# Variants of a minibinder against a putative acetyltransferase

The target was a putative acetyltransferase from Pseudomonadota.

Target sequence: MRLREGTAADAKACAALFTAAVHGLAGQHYDSAQRHAWAPLTPDITFWQQRLAGLQVLLAEDASGLLGFIGYAQDGHIDMLFCAPRVARRAVASALYREAETRLRQRGVERLCTEASLLAQPFFLRQGFTSDAREEVERAGVRLPRYRMSKMLD

Starting binder sequence: MFFSFFGPALLEARLLKVEPVTPKRRRVRLRFRGRAPGEPPRDSETTFIVTEEEYAALEAALRAFDGNPAKAAALKRVLRNLAARNGPQ

Here is the predicted structure of the unmutated complex.
Amino acid sequence: MRLREGTAADAKACAALFTAAVHGLAGQHYDSAQRHAWAPLTPDITFWQQRLAGLQVLLAEDASGLLGFIGYAQDGHIDMLFCAPRVARRAVASALYREAETRLRQRGVERLCTEASLLAQPFFLRQGFTSDAREEVERAGVRLPRYRMSKMLD
Amino acid sequence: MFFSFFGPALLEARLLKVEPVTPKRRRVRLRFRGRAPGEPPRDSETTFIVTEEEYAALEAALRAFDGNPAKAAALKRVLRNLAARNGPQ
């Protein structure tokens, strides 16, 4: 497994992985209508290109392709963290998160935050985040629960 | 991909709260009133995490809308983009 920086050129691979992860993994927490509202089956690649261009992106890859990615802002906001359904997701997510945290610490960031899915919340708890609030957001007429989470960096 | 309130008629859109999340990110809470054909108007609220640029675009689009459904196009565009990027992780 290798980590590398991602760019807008990785939009198609990231969109495909995101869509597969939501539909392949989130069913224990989100119903079919919620998953389709969150991850449309036909992603808008132009939108994904713009999204990735606005973030710091790290990719985890092997010989078979993309294993996972993280998208974050230099000020400590973690925007996205997704792993392929077929991999050792805990190890891939940890590698991506730890590298992002290292880079953010080096930039003097004191606090991280994210809006974690019900699926991702246990992962962020293991990374030392706290659940600060539960909220619901509306997408395509469907309400999606998530957690506001944060972590203080020393 | 789409909020139901951004269909044929967005009647009202109001910024309820803005709070900092990180130095360059804000959380905004918005209230909408919209109408689907053949139904009574409905209210909805949601939140977005926005950059400084997105916040400025949102404020400008809200001002241009000014409660006038005929002037909702820019606001709908901004909200659609925010909704697409602000799902759970």

All structures, and every judgement of whether an edit strengthened, weakened or preserved binding, were computed rather than measured.

Trial 1. Phe2→Asp in the binder's N-terminal loop and Ala83→Tyr in its second helix left predicted binding essentially unchanged. Phe2 had only grazed target residues Arg139 to Gly141, and the aspartate was similarly peripheral. Tyr83 kept alanine's packing and backbone hydrogen bond with target Arg139 and also reached target Glu138. The added contact brought the pair no net advantage, and the starting design remained the parent sequence.

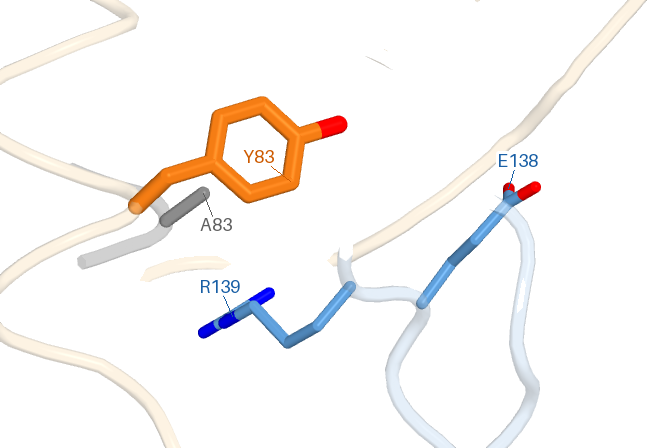
Ala83→Tyr beside target Glu138 and Arg139, with the old side chain gray, the new one orange and target residues blue. These views use one predicted model apiece and draw its polar contacts as dashes; the text counts only contacts that most of the models share.

Trial 2. With Arg27→Met in the second strand and Arg85→Leu in the second helix, the binder ranked far worse. Arg27 had formed a salt bridge with target Glu115, while Arg85 had paired with target Asp79 and lain against target Phe47 and Arg51. The variant could not be placed reliably on the target. Each arginine had also sat near a like charge, but losing their favorable contacts probably outweighed any relief from repulsion.

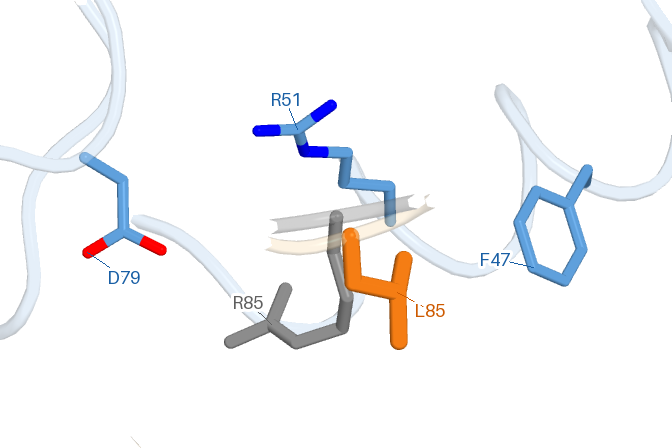
Arg85→Leu with target Phe47, Arg51 and Asp79.

Trial 3. Phe2→Asp, this time paired with Ile49→Val in the third strand, improved predicted binding. Asp2 made no persistent contact, and valine, one carbon smaller than isoleucine, still rested on target His77 and Glu115. Nearby, binder Thr22 gained packing against target Cys113, and binder Arg25 a salt bridge to target Asp79. The smaller side chain may have let the sheet settle closer, although neither edit was tested alone. Both entered the parent sequence.

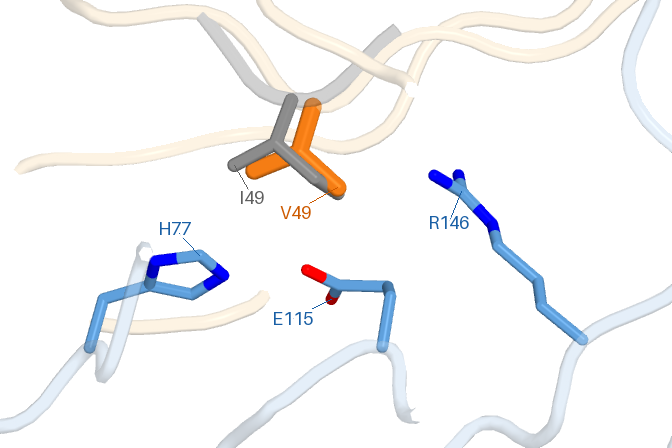
Ile49→Val among target His77, Glu115 and Arg146.

Trial 4. The combination of Lys24→Ile, in the loop between the first two strands, and Arg29→Glu, in the second strand, ranked lower. Ile24 touched target Asp75 but lacked the backbone hydrogen bond that lysine had made to it. Binder Thr22 and Pro23 lost packing, although Arg25 gained a salt bridge to the same aspartate. Position 29 had no lasting contact in either form. A β-branched residue may have distorted the loop, but an effect of the charge reversal could not be excluded.

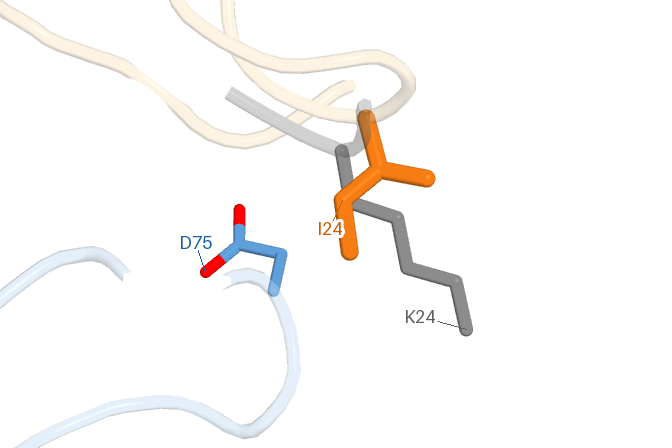
Lys24→Ile next to target Asp75.

Trial 5. Phe6→Asp in the N-terminal loop and Val21→Ala in the first strand together ranked higher and were carried forward. Neither residue at position 6 engaged the target steadily. Ala21 preserved the backbone hydrogen bond to target Arg111 while giving up valine's contact with target Cys113. Binder Ser4 and Phe5 gained hydrogen bonds to target Glu138, and binder Arg27 a salt bridge to target Glu135, whereas binder Arg25 and Arg42 lost salt bridges. This exchange suggested a small reseating of the binder, attributable to neither edit individually.

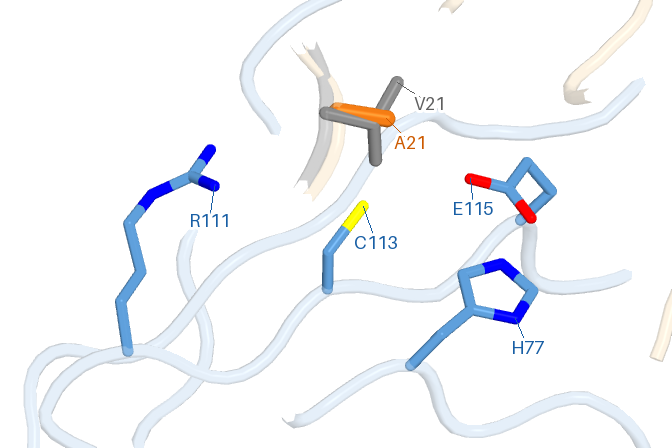
Val21→Ala with target His77, Arg111, Cys113 and Glu115.

Trial 6. After Ser4→Ala in the N-terminal loop and Thr46→Tyr in the third strand, predicted binding was sharply reduced. Both original hydroxyl groups had hydrogen-bonded to target Glu138, that of Thr46 to its backbone. Alanine could not do so, and tyrosine instead bonded to target Arg143 while lying across Val137 and Glu138. Binder Phe5 and Glu45 also lost backbone hydrogen bonds. The ring's broader contact apparently could not replace this close polar network.

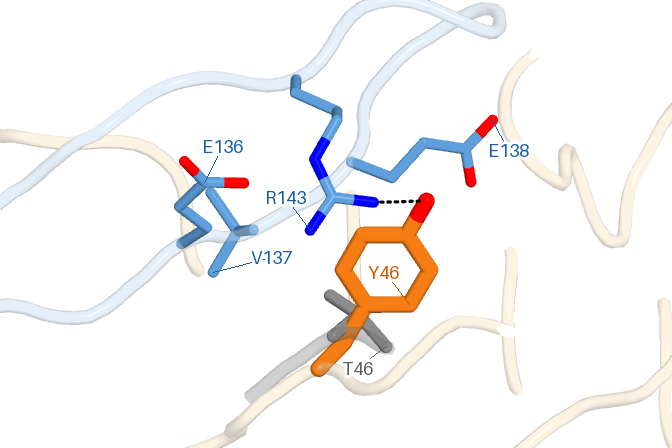
Thr46→Tyr alongside target Glu136, Val137, Glu138 and Arg143.

Trial 7. The single edit Gln89→Ala, at the binder's C terminus, ranked better and joined the parent sequence. Glutamine had contacted target Asp79, Met80 and Glu115, hydrogen-bonding to the backbone of Asp79. Alanine surrendered those side-chain contacts but retained the main-chain hydrogen bonds to target Glu115 and Ser117, and binder Arg25 gained a salt bridge to target Asp75. The terminus thus seemed to be held by its backbone, and accommodating a long polar side chain may have cost more than it returned.

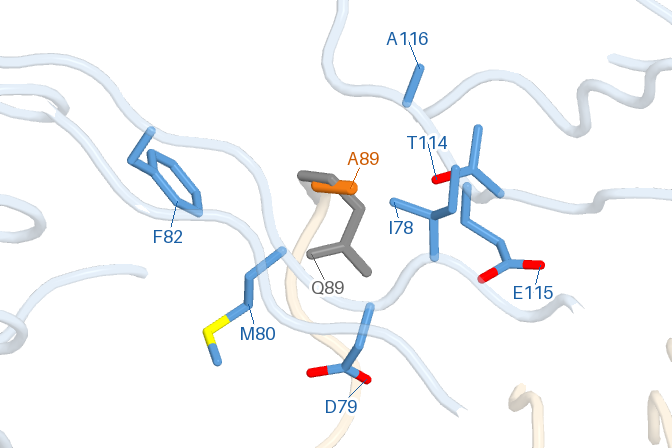
Gln89→Ala amid target residues including Asp79, Met80, Phe82 and Glu115.

Trial 8. Ser4→Asn and Thr46→Arg produced a variant that ranked far lower. No dependable bound structure emerged, so the fate of the two hydrogen bonds to target Glu138 was unknown. Both replacements were polar, and arginine might have complemented the glutamate's charge. Taken with trial 6, the result suggested that at least one of these positions depended on the short reach of a serine or threonine hydroxyl.

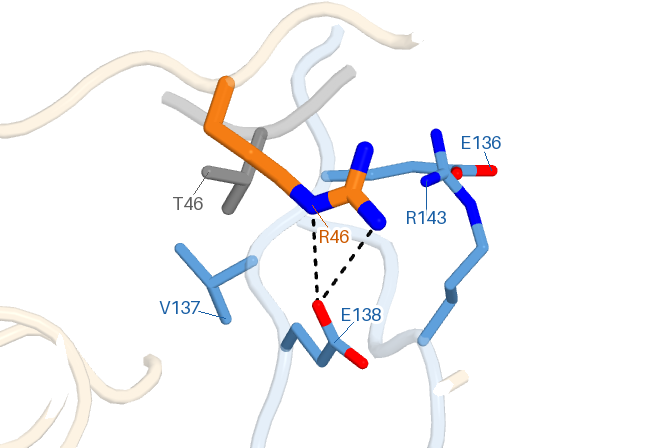
Thr46→Arg with target Glu136, Val137, Glu138 and Arg143.

Trial 9. Thr22→Leu in the first strand, together with Thr47→Tyr in the third, reduced predicted binding. Leucine touched more of the target, including Arg111 and Cys113, but forfeited threonine's hydrogen bond to target Asp75. Binder Tyr47 lay against target Glu135 and Val137, without the former main-chain pairing to Glu136 or backbone bond to Arg146. At both sites hydrogen bonds were traded for packing, plausibly a poor exchange on so polar a surface.

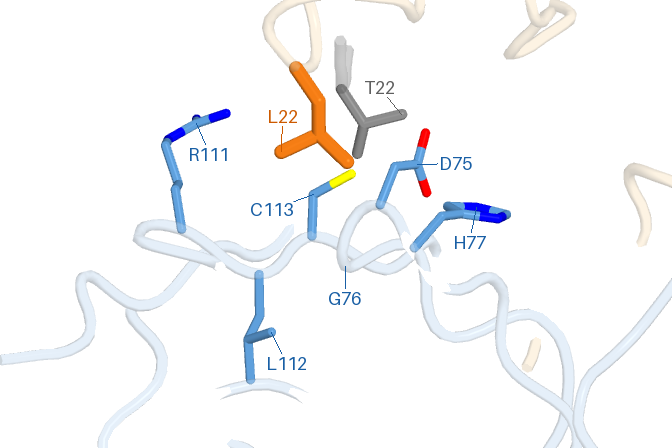
Thr22→Leu near target Asp75 to His77 and Arg111 to Cys113.

Trial 10. Pro88→Ser, alone in the C-terminal loop, ranked far worse than the parent sequence. Proline had nestled among target Trp38, Ser117, Leu144 and Arg146, whereas the serine variant had no well-defined position on the target. A proline ring both offers nonpolar surface and restricts the backbone. Serine probably sacrificed that packing and loosened the tail next to the hydrogen bonds of binder Ala89.

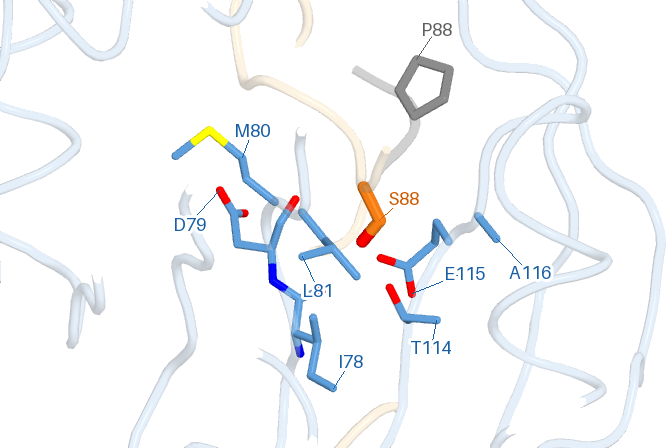
Pro88→Ser, overlaid on the earlier design's pose, with target Ile78 to Leu81 and Thr114 to Ala116.

Trial 11. When Ala21→Trp in the first strand accompanied Arg25→Asn in the second, predicted binding was greatly reduced. Ala21 had bonded through its backbone to target Arg111, and Arg25 had paired with target Asp75 while leaning on His77. The modelled complex was too uncertain to reveal new contacts. Crowding by the indole, loss of the salt bridge, or both could have been responsible.

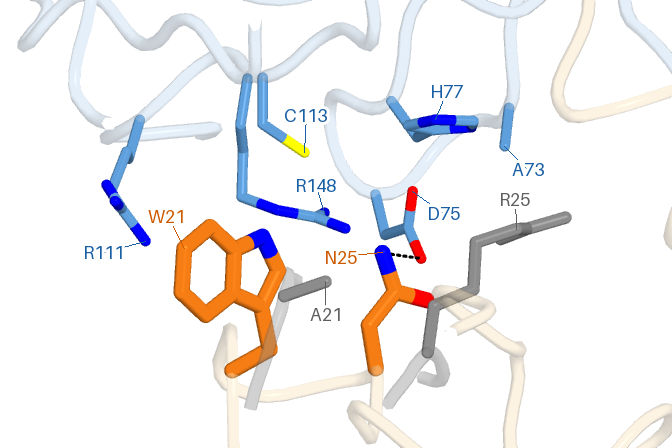
Ala21→Trp and Arg25→Asn with target residues including Asp75, His77, Arg111 and Cys113.

Trial 12. The variant carrying Ala21→Ile and Pro88→Ile ranked much lower. Ile21 kept the backbone bond to target Arg111 and restored contact with target Cys113. Ile88 still met target Trp38, Ser117 and Leu144, but no longer Arg146, and binder Asp2 and Ser4 lost polar contacts. In light of trial 10, proline's shape and rigidity may have mattered more than hydrophobicity alone, although the edit at position 21 may also have contributed.

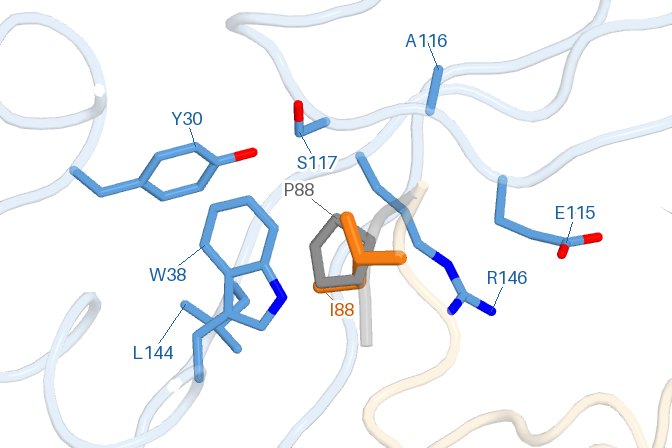
Pro88→Ile among target residues including Trp38, Ser117, Leu144 and Arg146.

Trial 13. Phe5→Ile in the N-terminal loop and Ala83→Glu in the second helix ranked worse as a pair. Phe5 had packed against target Glu138 and bonded to it through the backbone, but isoleucine held no stable contact. Glu83 stayed against target Arg139 and added a hydrogen bond to the backbone of target Ala140. Binder Asp2 lost the salt bridge it had by then formed with target Arg143, and Ser4 its bond to target Glu138. Although binder Met1 and Ser44 now bonded to that glutamate, the rearranged loop appeared to fit less well.

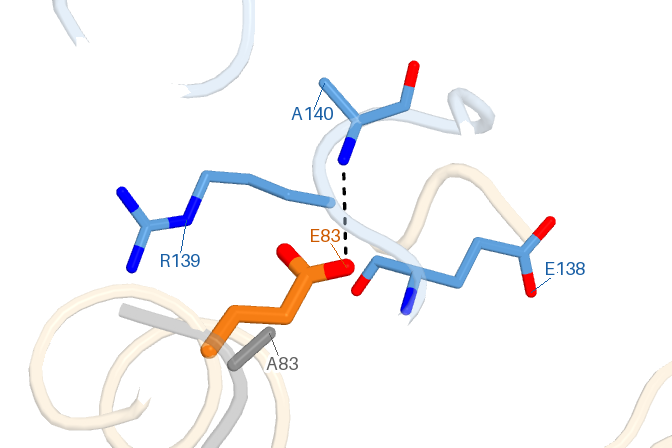
Ala83→Glu beside target Glu138, Arg139 and Ala140.

Trial 14. With Arg25→Tyr in the second strand and Asn86→Asp in the C-terminal loop, predicted binding was severely reduced. No trustworthy arrangement of the complex was obtained. Tyrosine could not reproduce the salt bridge to target Asp75, a loss shared with trial 11. Asn86 had hydrogen-bonded to target Arg146 through both backbone and side chain. Aspartate might have suited that arginine in charge, but its own effect could not be separated.

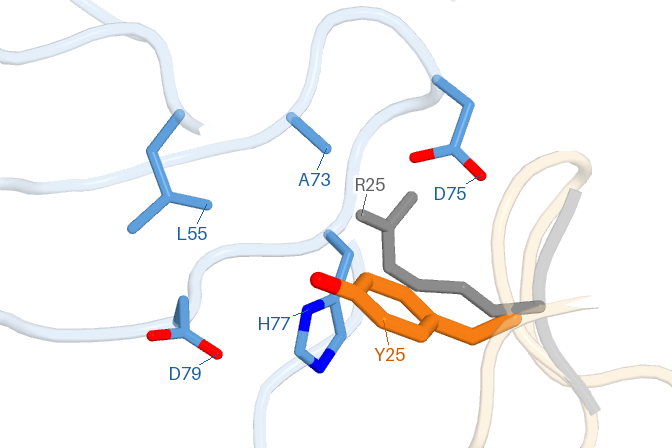
Arg25→Tyr, superimposed on the earlier design's pose, near target Leu55, Ala73, Asp75, His77 and Asp79.

Trial 15. Glu19→Leu in the first strand and Thr47→Ser in the third gave a design that ranked far worse. Leucine merely brushed target Arg148, with which glutamate had formed a salt bridge. Serine preserved the backbone bonds to target Glu136 and Arg146 but, lacking threonine's methyl group, lost the packing against Glu135. The missing charge pair was a plausible cause, as was serine's weaker preference for a strand.

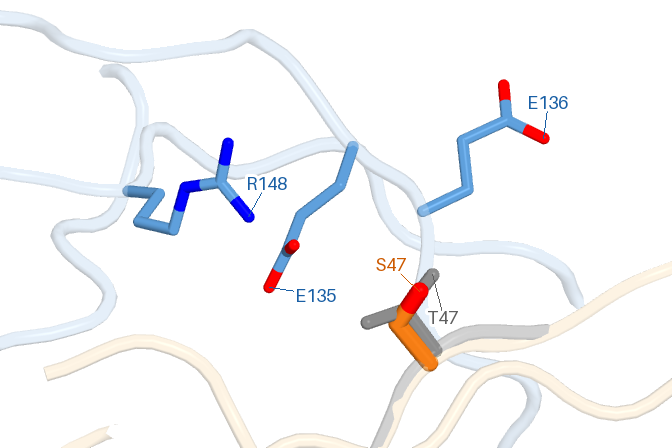
Thr47→Ser with target Glu135, Glu136 and Arg148.

Trial 16. Phe48→Leu in the third strand ranked about the same, and the parent sequence was retained. Phenylalanine had rested on target Val137, whereas leucine only skimmed Val137 and Arg146. The aromatic contact therefore seemed to contribute little.

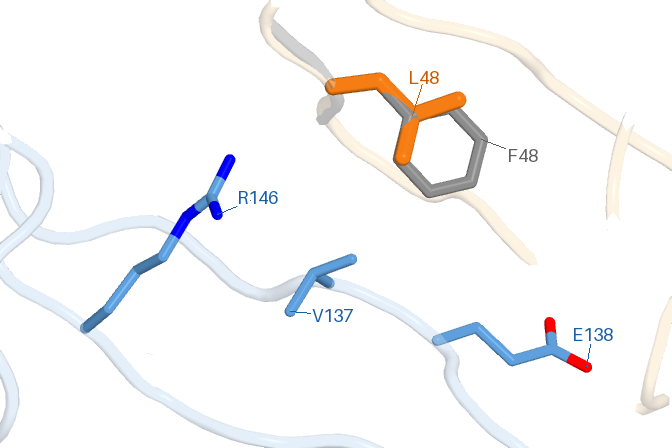
Phe48→Leu near target Val137, Glu138 and Arg146.

The best design overall was that of trial 7, which carried Phe2→Asp, Phe6→Asp, Val21→Ala, Ile49→Val and Gln89→Ala. It ranked far higher than the start, and its interface was predicted with confidence.

Final binder sequence: MDFSFDGPALLEARLLKVEPATPKRRRVRLRFRGRAPGEPPRDSETTFVVTEEEYAALEAALRAFDGNPAKAAALKRVLRNLAARNGPA

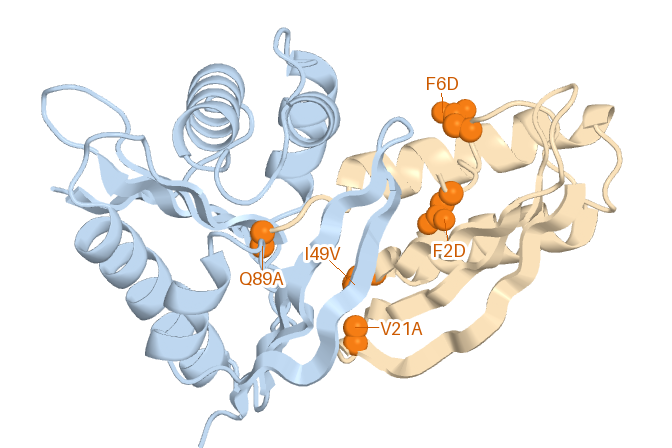
The whole final complex, with the target pale blue, the binder pale orange and side chains that differ from the start as orange spheres.

Against this target, the predictions favored a binder anchored by backbone hydrogen bonds and closely fitting side chains. The clearest evidence, from single edits, concerned the tail: proline at 88 against target Trp38 and Leu144, and a small residue at 89 whose backbone paired with target Glu115 and Ser117. Position 48 accepted either phenylalanine or leucine.

Paired edits pointed, less directly, to short hydroxyl residues at binder positions 4 and 46 for target Glu138, with Phe5 alongside, and to threonines at 22 and 47 for target Asp75 and the strand around Glu136. The favored designs also kept complementary charges, with binder Glu19 facing target Arg148, binder Arg25 facing target Asp75, and binder Arg27 facing target Glu115 and Glu135. They retained Lys24, Arg85 and Asn86, and had compact side chains at 21 and 49. The predictions argued against replacing Pro88, removing those salt bridges, or exchanging short hydrogen-bonding residues for bulky ones, even where the bulk added contact.